Interviewer: A loop tyrosine on this target offers a binder both its ring and its backbone. The target is a MIP18 family-like domain-containing protein from Rhodothermales, and the binder is a 94-residue minibinder.

Target: MTTGQEVDDLSPLEEQIKAVMRSIYDPEIPVPIWDLGLIYGWTIQGAGEDQGSDVTVQMTLTAPNCPAAETLPVEVEQGVNALEGVRHVVIDLVFIPTYSMEMMSDEARLTLGFM

Starting binder: SPRPGESEEEYKERAYRTFFKLQAGQAGAYLKFLIKKKGLTKDDKAPIERIIDEIVELFAPNFEDFVREFGFPPETVDKMKRDLKEYLRREARQ

A model of the two together, with the target as the first chain:
Amino acid sequence: MTTGQEVDDLSPLEEQIKAVMRSIYDPEIPVPIWDLGLIYGWTIQGAGEDQGSDVTVQMTLTAPNCPAAETLPVEVEQGVNALEGVRHVVIDLVFIPTYSMEMMSDEARLTLGFM
Amino acid sequence: SPRPGESEEEYKERAYRTFFKLQAGQAGAYLKFLIKKKGLTKDDKAPIERIIDEIVELFAPNFEDFVREFGFPPETVDKMKRDLKEYLRREARQ
């Protein structure tokens, strides 16, 4: 299905998922995890015309230890799971492709001093 | 771009530190993930060392690109690889 990086084709649910990602901040870097580029994408599996969707979020980490390693996946899972129409959420921690500065928004790059 | 009062050299050094911290952070997270996924413990030194070497090579192209883009000496890549390897060894001992 759709990754969260596609322009202007997000469903209403996907817009809400993106909003969750923009509300969660890295504990050390004062930008949303969305702008930092930690969300590689998601997939949504509907149960036909049932009242719920299953969401798998592909995300990475840029710190090996607490609190980022222990809290961010939980915050993402809880935030997405609270959305209307979401039945189940799985967080898929991924490390390929390797994280690069190209994954950051311009805002994140400015905050980190790359622009 | 340099901040007010920051020389070009100060900017490059800040960019280097920030870049390396992010790369090492993800590499360390990946190491911890793989150790857990493979059911390894700290006593599994040879398998862990092999994983560390693989991760360092996985990140090397990012180091090459950064060094080229910011105009650091080519030998800086080898330094970054050595520093990453040592960092990962410390993370594995935790």

How do they meet?

Designer: That tyrosine, Tyr99, lies against binder Leu22, while binder Gln23, Gln26 and Asn62 hydrogen-bond to its backbone. However plausible, all structures and binding effects here are computed, not measured. Each mutant is built on and compared with the best binder so far, the template.

Interviewer: Does R50A show enhanced affinity over the template?

Designer: No, predicted affinity is comparable, so the template stays. Neither arginine nor alanine at this helix 2 position keeps any contact with the target.

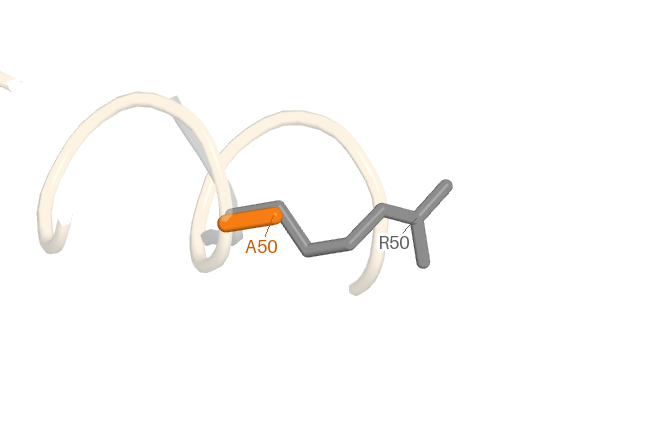
R50A, with no target residue near enough to draw; close-ups show old side chains in gray, new ones in orange and target residues in blue. Dashes in these pictures mark polar contacts in a single prediction; some don't hold up in repeat predictions, and the text doesn't count them.

Interviewer: Is F19Y+L58H+E91Q neutral for binding?

Designer: No, it is predicted to be detrimental and is dropped. Binder position 19 still rests against target Met101, while 58 shifts from target Thr98 to Ile96. Binder Gln91 keeps target Pro64 but loses the hydrogen bond to Asn65. No single mutation can be blamed.

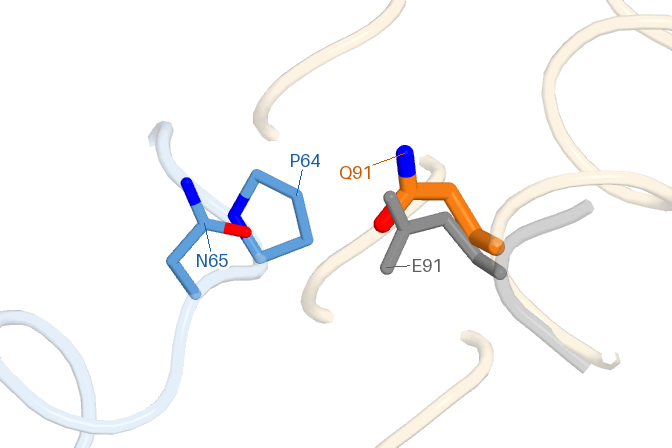
E91Q with target Pro64 and Asn65.

Interviewer: What does Q94L do to affinity?

Designer: Nothing meaningful in the prediction, so it is not kept. The binder's last residue only grazes target Asn65, and leucine has no lasting partner. Binder Glu91 also lets go of target Pro64 and Asn65, apparently at little cost.

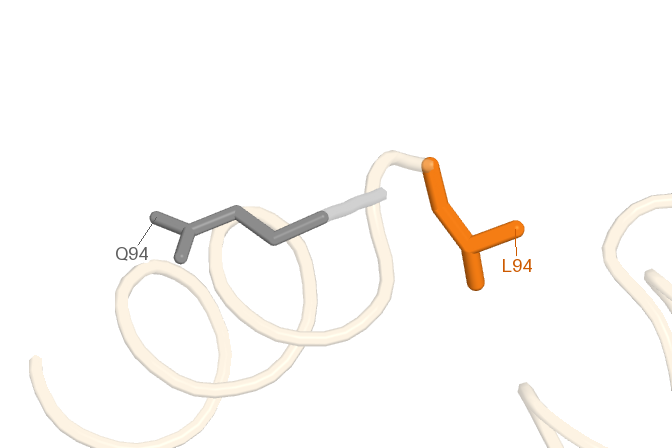
Q94L, with the old binder laid onto the new pose and no target residue near enough to draw.

Interviewer: If we introduce K21H, should the binder improve?

Designer: No, expect no meaningful change, and lysine stays. In helix 1 it forms a salt bridge with target Glu28, which histidine hardly reaches. That charge pair seems to add little.

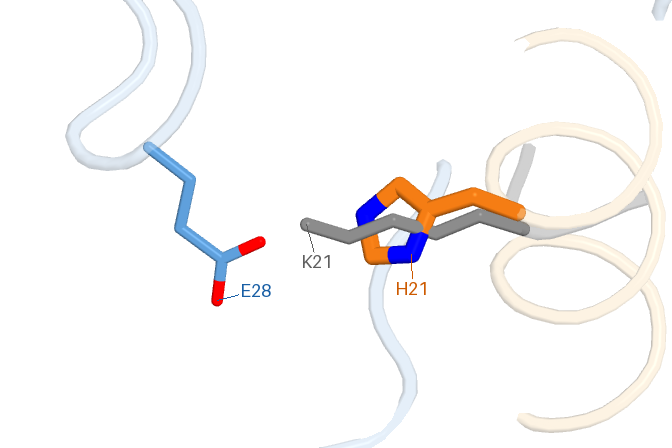
K21H with target Glu28.

Interviewer: Does F59H bind more tightly than the template?

Designer: Yes, predicted affinity is enhanced, and this mutant becomes the template. Both rings, on helix 2, lie against target Thr98. A smaller, more polar ring may suit threonine's hydroxyl better, though the unchanged contact does not explain the gain.

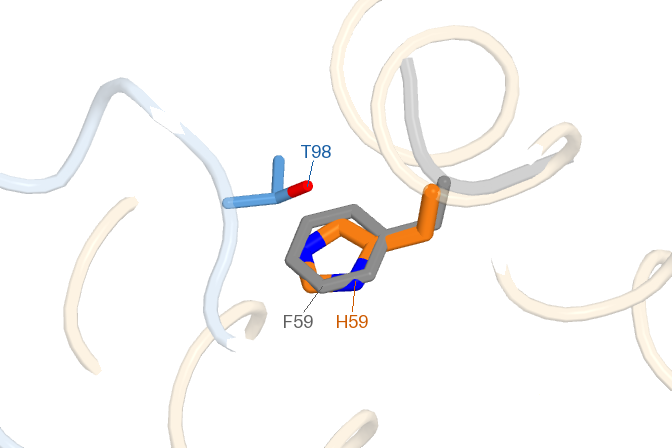
F59H with target Thr98.

Interviewer: Is E91L a neutral change?

Designer: Yes, it is modelled as neutral, and glutamate remains. Either side chain reaches from helix 3 to target Pro64, so extra hydrophobicity there seems to buy nothing.

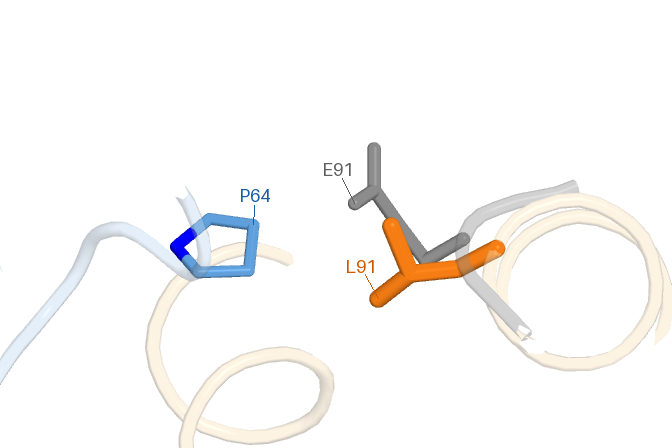
E91L with target Pro64.

Interviewer: How does A24S affect affinity?

Designer: Predicted affinity holds steady, and so does the template. Although helix 1 runs along the target, neither alanine nor serine engages it from this position.

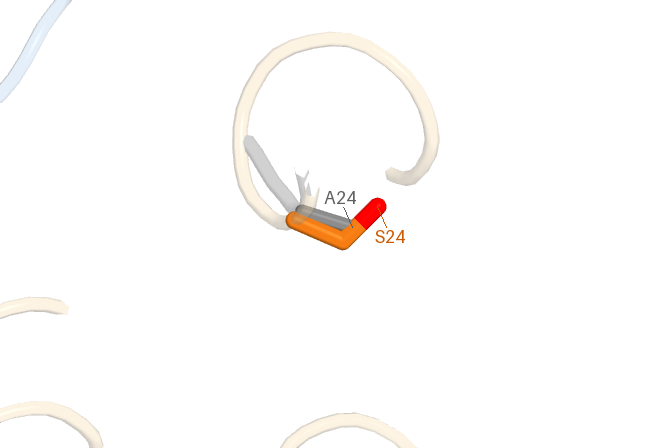
A24S, with no target residue near enough to draw.

Interviewer: Should we expect improvement from T18S+A29L+F70R?

Designer: No, expect a steep decline, so the template stands. Binder Thr18 rests against target Phe114, which serine merely brushes, and Arg70 loses the faint contact Phe70 has with that ring. Binder Ala15 loses it too. Meanwhile, position 29 spreads from target Phe95 onto the loop from Leu61 to Pro64. Crowding that loop or uncovering Phe114 could be costly, but the effects cannot be separated.

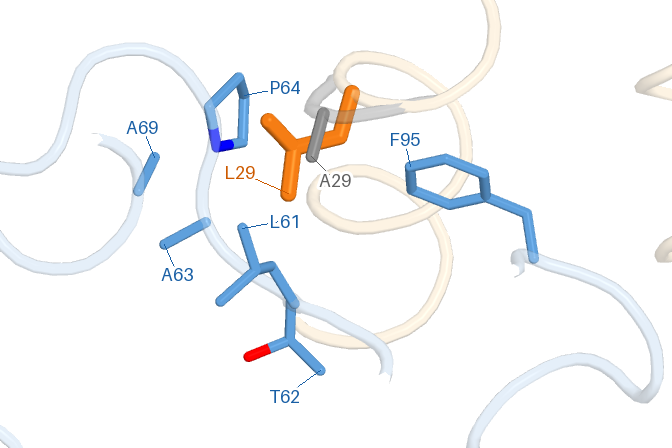
A29L with target Leu61, Thr62, Ala63, Pro64 and Phe95.

Interviewer: Does Q23N enhance affinity?

Designer: Yes, predicted affinity rises, and it joins F59H in the template. The shorter amide keeps the hydrogen bond to target Tyr99's backbone and also nestles against that residue. Binder Tyr11 gains contact with target Phe114, binder Ala29 with target Leu61, and binder Asn62 bonds to target Thr98's backbone. This suggests a closer overall seating.

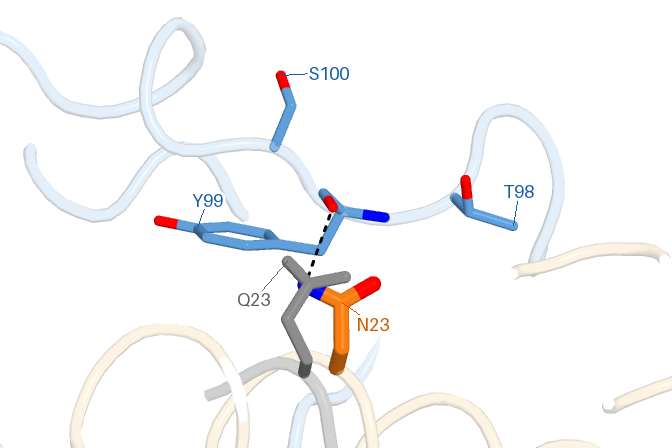
Q23N with target Thr98, Tyr99 and Ser100.

Interviewer: Is A15I neutral as far as binding goes?

Designer: No, it is computed to be detrimental and is set aside. Like alanine, isoleucine touches target Phe114, but binder Tyr11 loses that ring. Binder Arg3 loses its hydrogen bond to target Leu112's backbone, and binder Asn23 its close fit against target Tyr99. In this template, the added bulk may nudge helix 1.

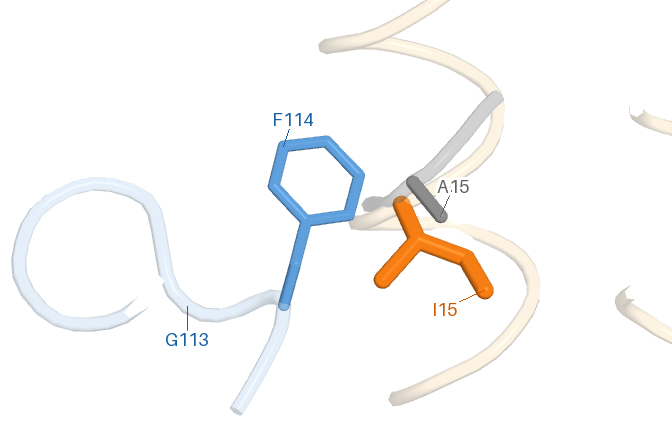
A15I with target Gly113 and Phe114.

Interviewer: What does L22S do to affinity?

Designer: It lowers predicted affinity sharply, so leucine stays. Binder Leu22 sits among target Ile29, Leu36, Thr62 and Tyr99. Small, polar serine probably leaves this largely hydrophobic pocket unfilled, but the mutant cannot be placed reliably, so its contacts are unknown.

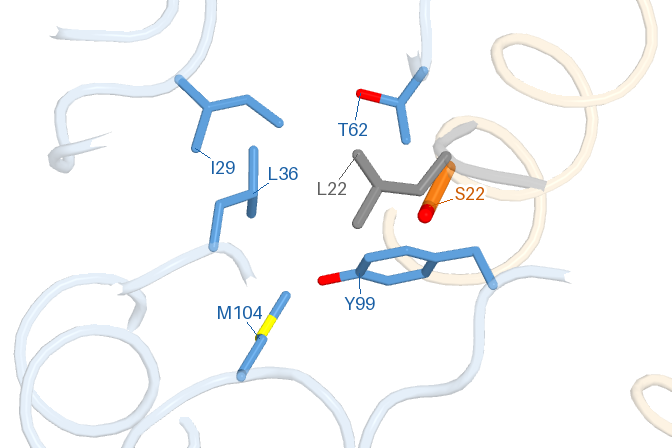
L22S laid onto the template's pose, with target Ile29, Leu36, Thr62, Tyr99 and Met104.

Interviewer: If we introduce A29I+Y30W+N62Y, should binding improve?

Designer: No, expect a large decline, and none is kept. In the template, binder Ala29 meets target Leu61, binder Tyr30 meets target Phe95, and binder Asn62 hydrogen-bonds to target Thr98 and Tyr99. The mutant has no trustworthy bound arrangement. Every replacement is larger, so crowding is plausible, though no culprit is isolated.

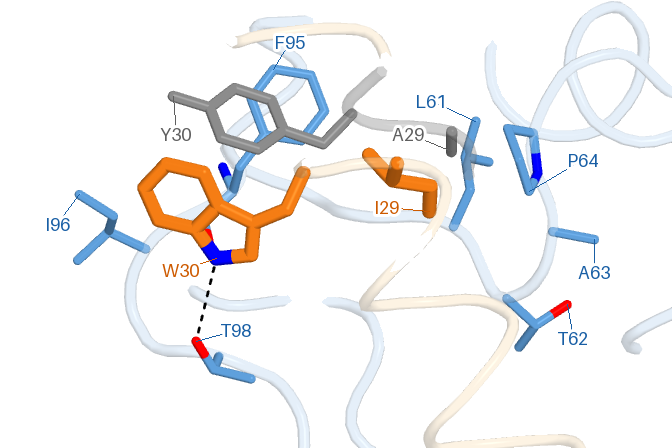
A29I and Y30W with target Leu61 through Pro64, Phe95, Ile96 and Thr98.

Interviewer: Does Q26E show enhanced affinity?

Designer: No, predicted affinity is greatly diminished, and the template stays. Glutamate keeps glutamine's hydrogen bonds to target Tyr40, Thr60 and the Tyr99 backbone. It trades packing against target Thr62 for Thr60, while binder Asn23 loses its snug fit with Tyr99. Such small shifts hardly explain the drop. My inference is that partly burying a negative charge is expensive here.

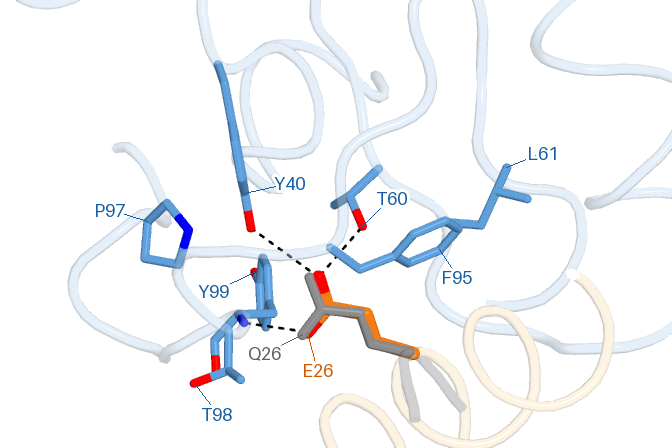
Q26E with target Tyr40, Thr60, Leu61, Thr98 and Tyr99.

Interviewer: Is S1V+L22F+F33L neutral?

Designer: No, it is predicted to be strongly detrimental and is discarded. Binder Val1 settles against target Met115, which serine only skims, and position 33 keeps target Phe95. Binder Phe22 exchanges target Leu36 for Met104. Binder Lys32 also loses its hydrogen bond to target Asn65, and binder Glu69 nears the like-charged target Glu102. The ring at 22 may fit poorly, but it is not tested alone.

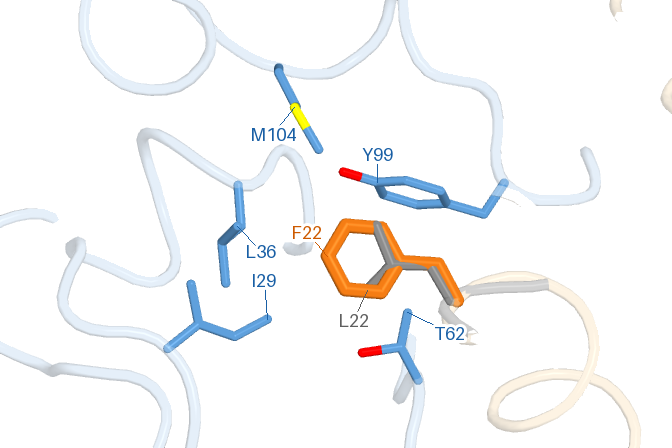
L22F with target Ile29, Leu36, Thr62, Tyr99 and Met104.

Interviewer: What does L22Y do to binding?

Designer: It lowers predicted affinity, so leucine remains. Tyrosine keeps target Ile29 and Tyr99 and reaches Met104, but gives up Leu36 and Thr62. Binder Glu69 again approaches target Glu102. The pocket appears to prefer a branched aliphatic side chain to a long, flat ring.

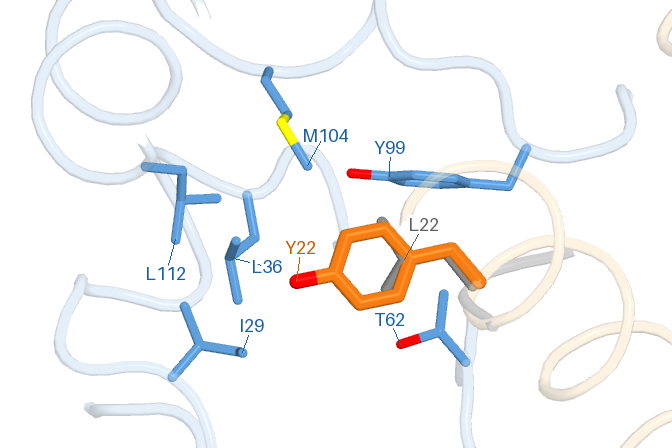
L22Y with target Ile29, Leu36, Thr62, Tyr99, Met104 and Leu112.

Interviewer: Should we expect A15I+N23Q+Q26N to improve the binder?

Designer: Yes, improvement is expected, and this becomes the template. Binder Ile15 stays on target Phe114. Binder Gln23 keeps the bond to target Tyr99's backbone but loses the packing. Binder Asn26 gives up target Tyr40 and Thr98, keeps its bonds to Thr60 and Tyr99, and adds one to Leu61's backbone. Binder Ser1 gains backbone bonds with target Gly113 and Met115, while binder Arg3, Tyr11 and Arg14 lose contacts with that tail.

A15I alone is predicted to hurt, and N23Q undoes an earlier gain. Q26N is never isolated, though, so the benefit belongs to the combination.

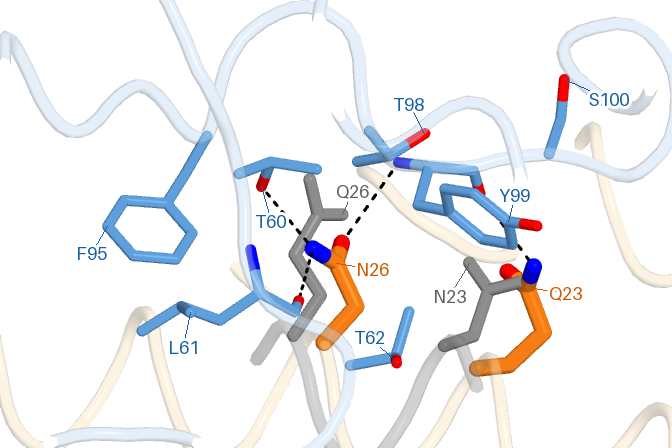
Q26N and N23Q with target Thr60, Leu61, Thr62, Thr98 and Tyr99.

Interviewer: Does T18I enhance affinity over the template?

Designer: No, computed affinity is comparable, and threonine stays. It touches target Leu112 and Phe114, whereas isoleucine keeps only Phe114. Either beta-branched side chain may cover that ring adequately.

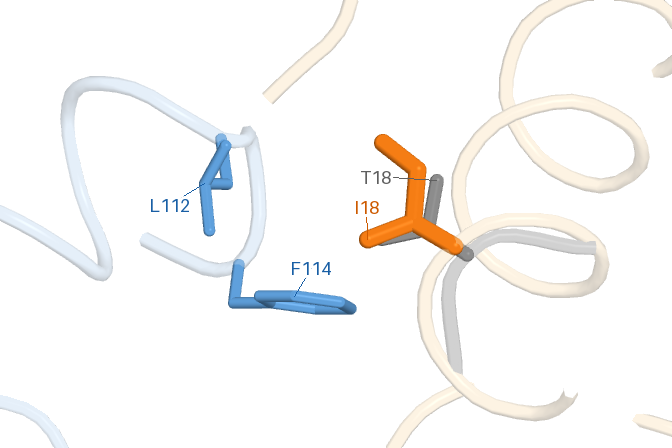
T18I with target Leu112 and Phe114.

Interviewer: Is S1A a neutral change?

Designer: Yes, it is predicted to be neutral, and serine is retained. Alanine loses the hydroxyl's bond to target Met115 but keeps the backbone bonds with Gly113 and Met115, which need no particular side chain.

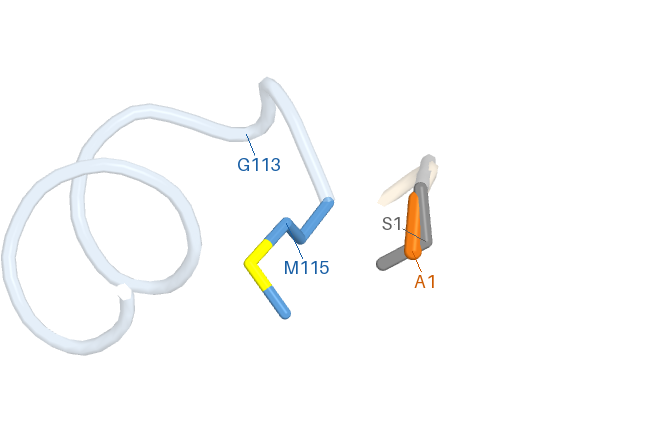
S1A with target Gly113 and Met115.

Interviewer: Which design ranks best overall?

Designer: The one carrying A15I+Q26N+F59H, with position 23 back at glutamine. It is predicted to bind far better than the start, and its interface is modelled with confidence.

Its sequence: SPRPGESEEEYKERIYRTFFKLQAGNAGAYLKFLIKKKGLTKDDKAPIERIIDEIVELHAPNFEDFVREFGFPPETVDKMKRDLKEYLRREARQ

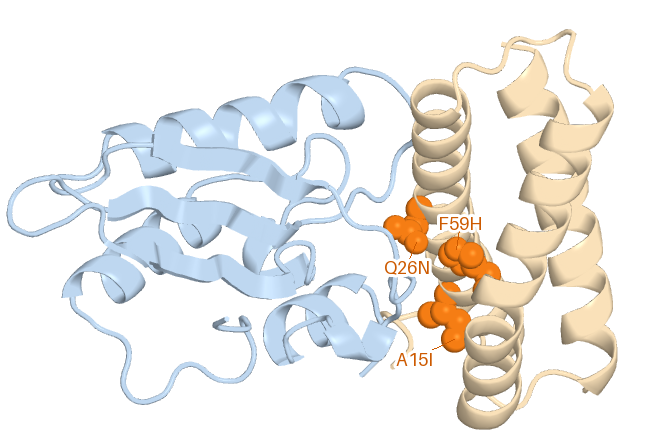
The final complex, with the target pale blue, the binder pale orange and side chains that differ from the start as orange spheres.

Interviewer: So what does this target want from a binder?

Designer: The predictions favor a helix that puts leucine at 22 among target Ile29, Thr62 and Tyr99, with neutral amides at binder 23, 26 and 62 bonding to Tyr99's backbone. Their lengths seem to depend on context: the best design combines Gln23 and Asn26 with Ile15. Histidine at 59 is favored over phenylalanine against target Thr98. Around that core, binder 15, 18, 19 and 70 cover target Phe114 with largely nonpolar surface, and binder Ala29, Tyr30 and Phe33 cover target Phe95.

The predictions disfavor serine or tyrosine at binder 22 and glutamate at 26. Bulk at 29 is suspect, though only from combined mutants. The single mutations at binder 1, 18, 21, 24, 50, 91 and 94 make little predicted difference.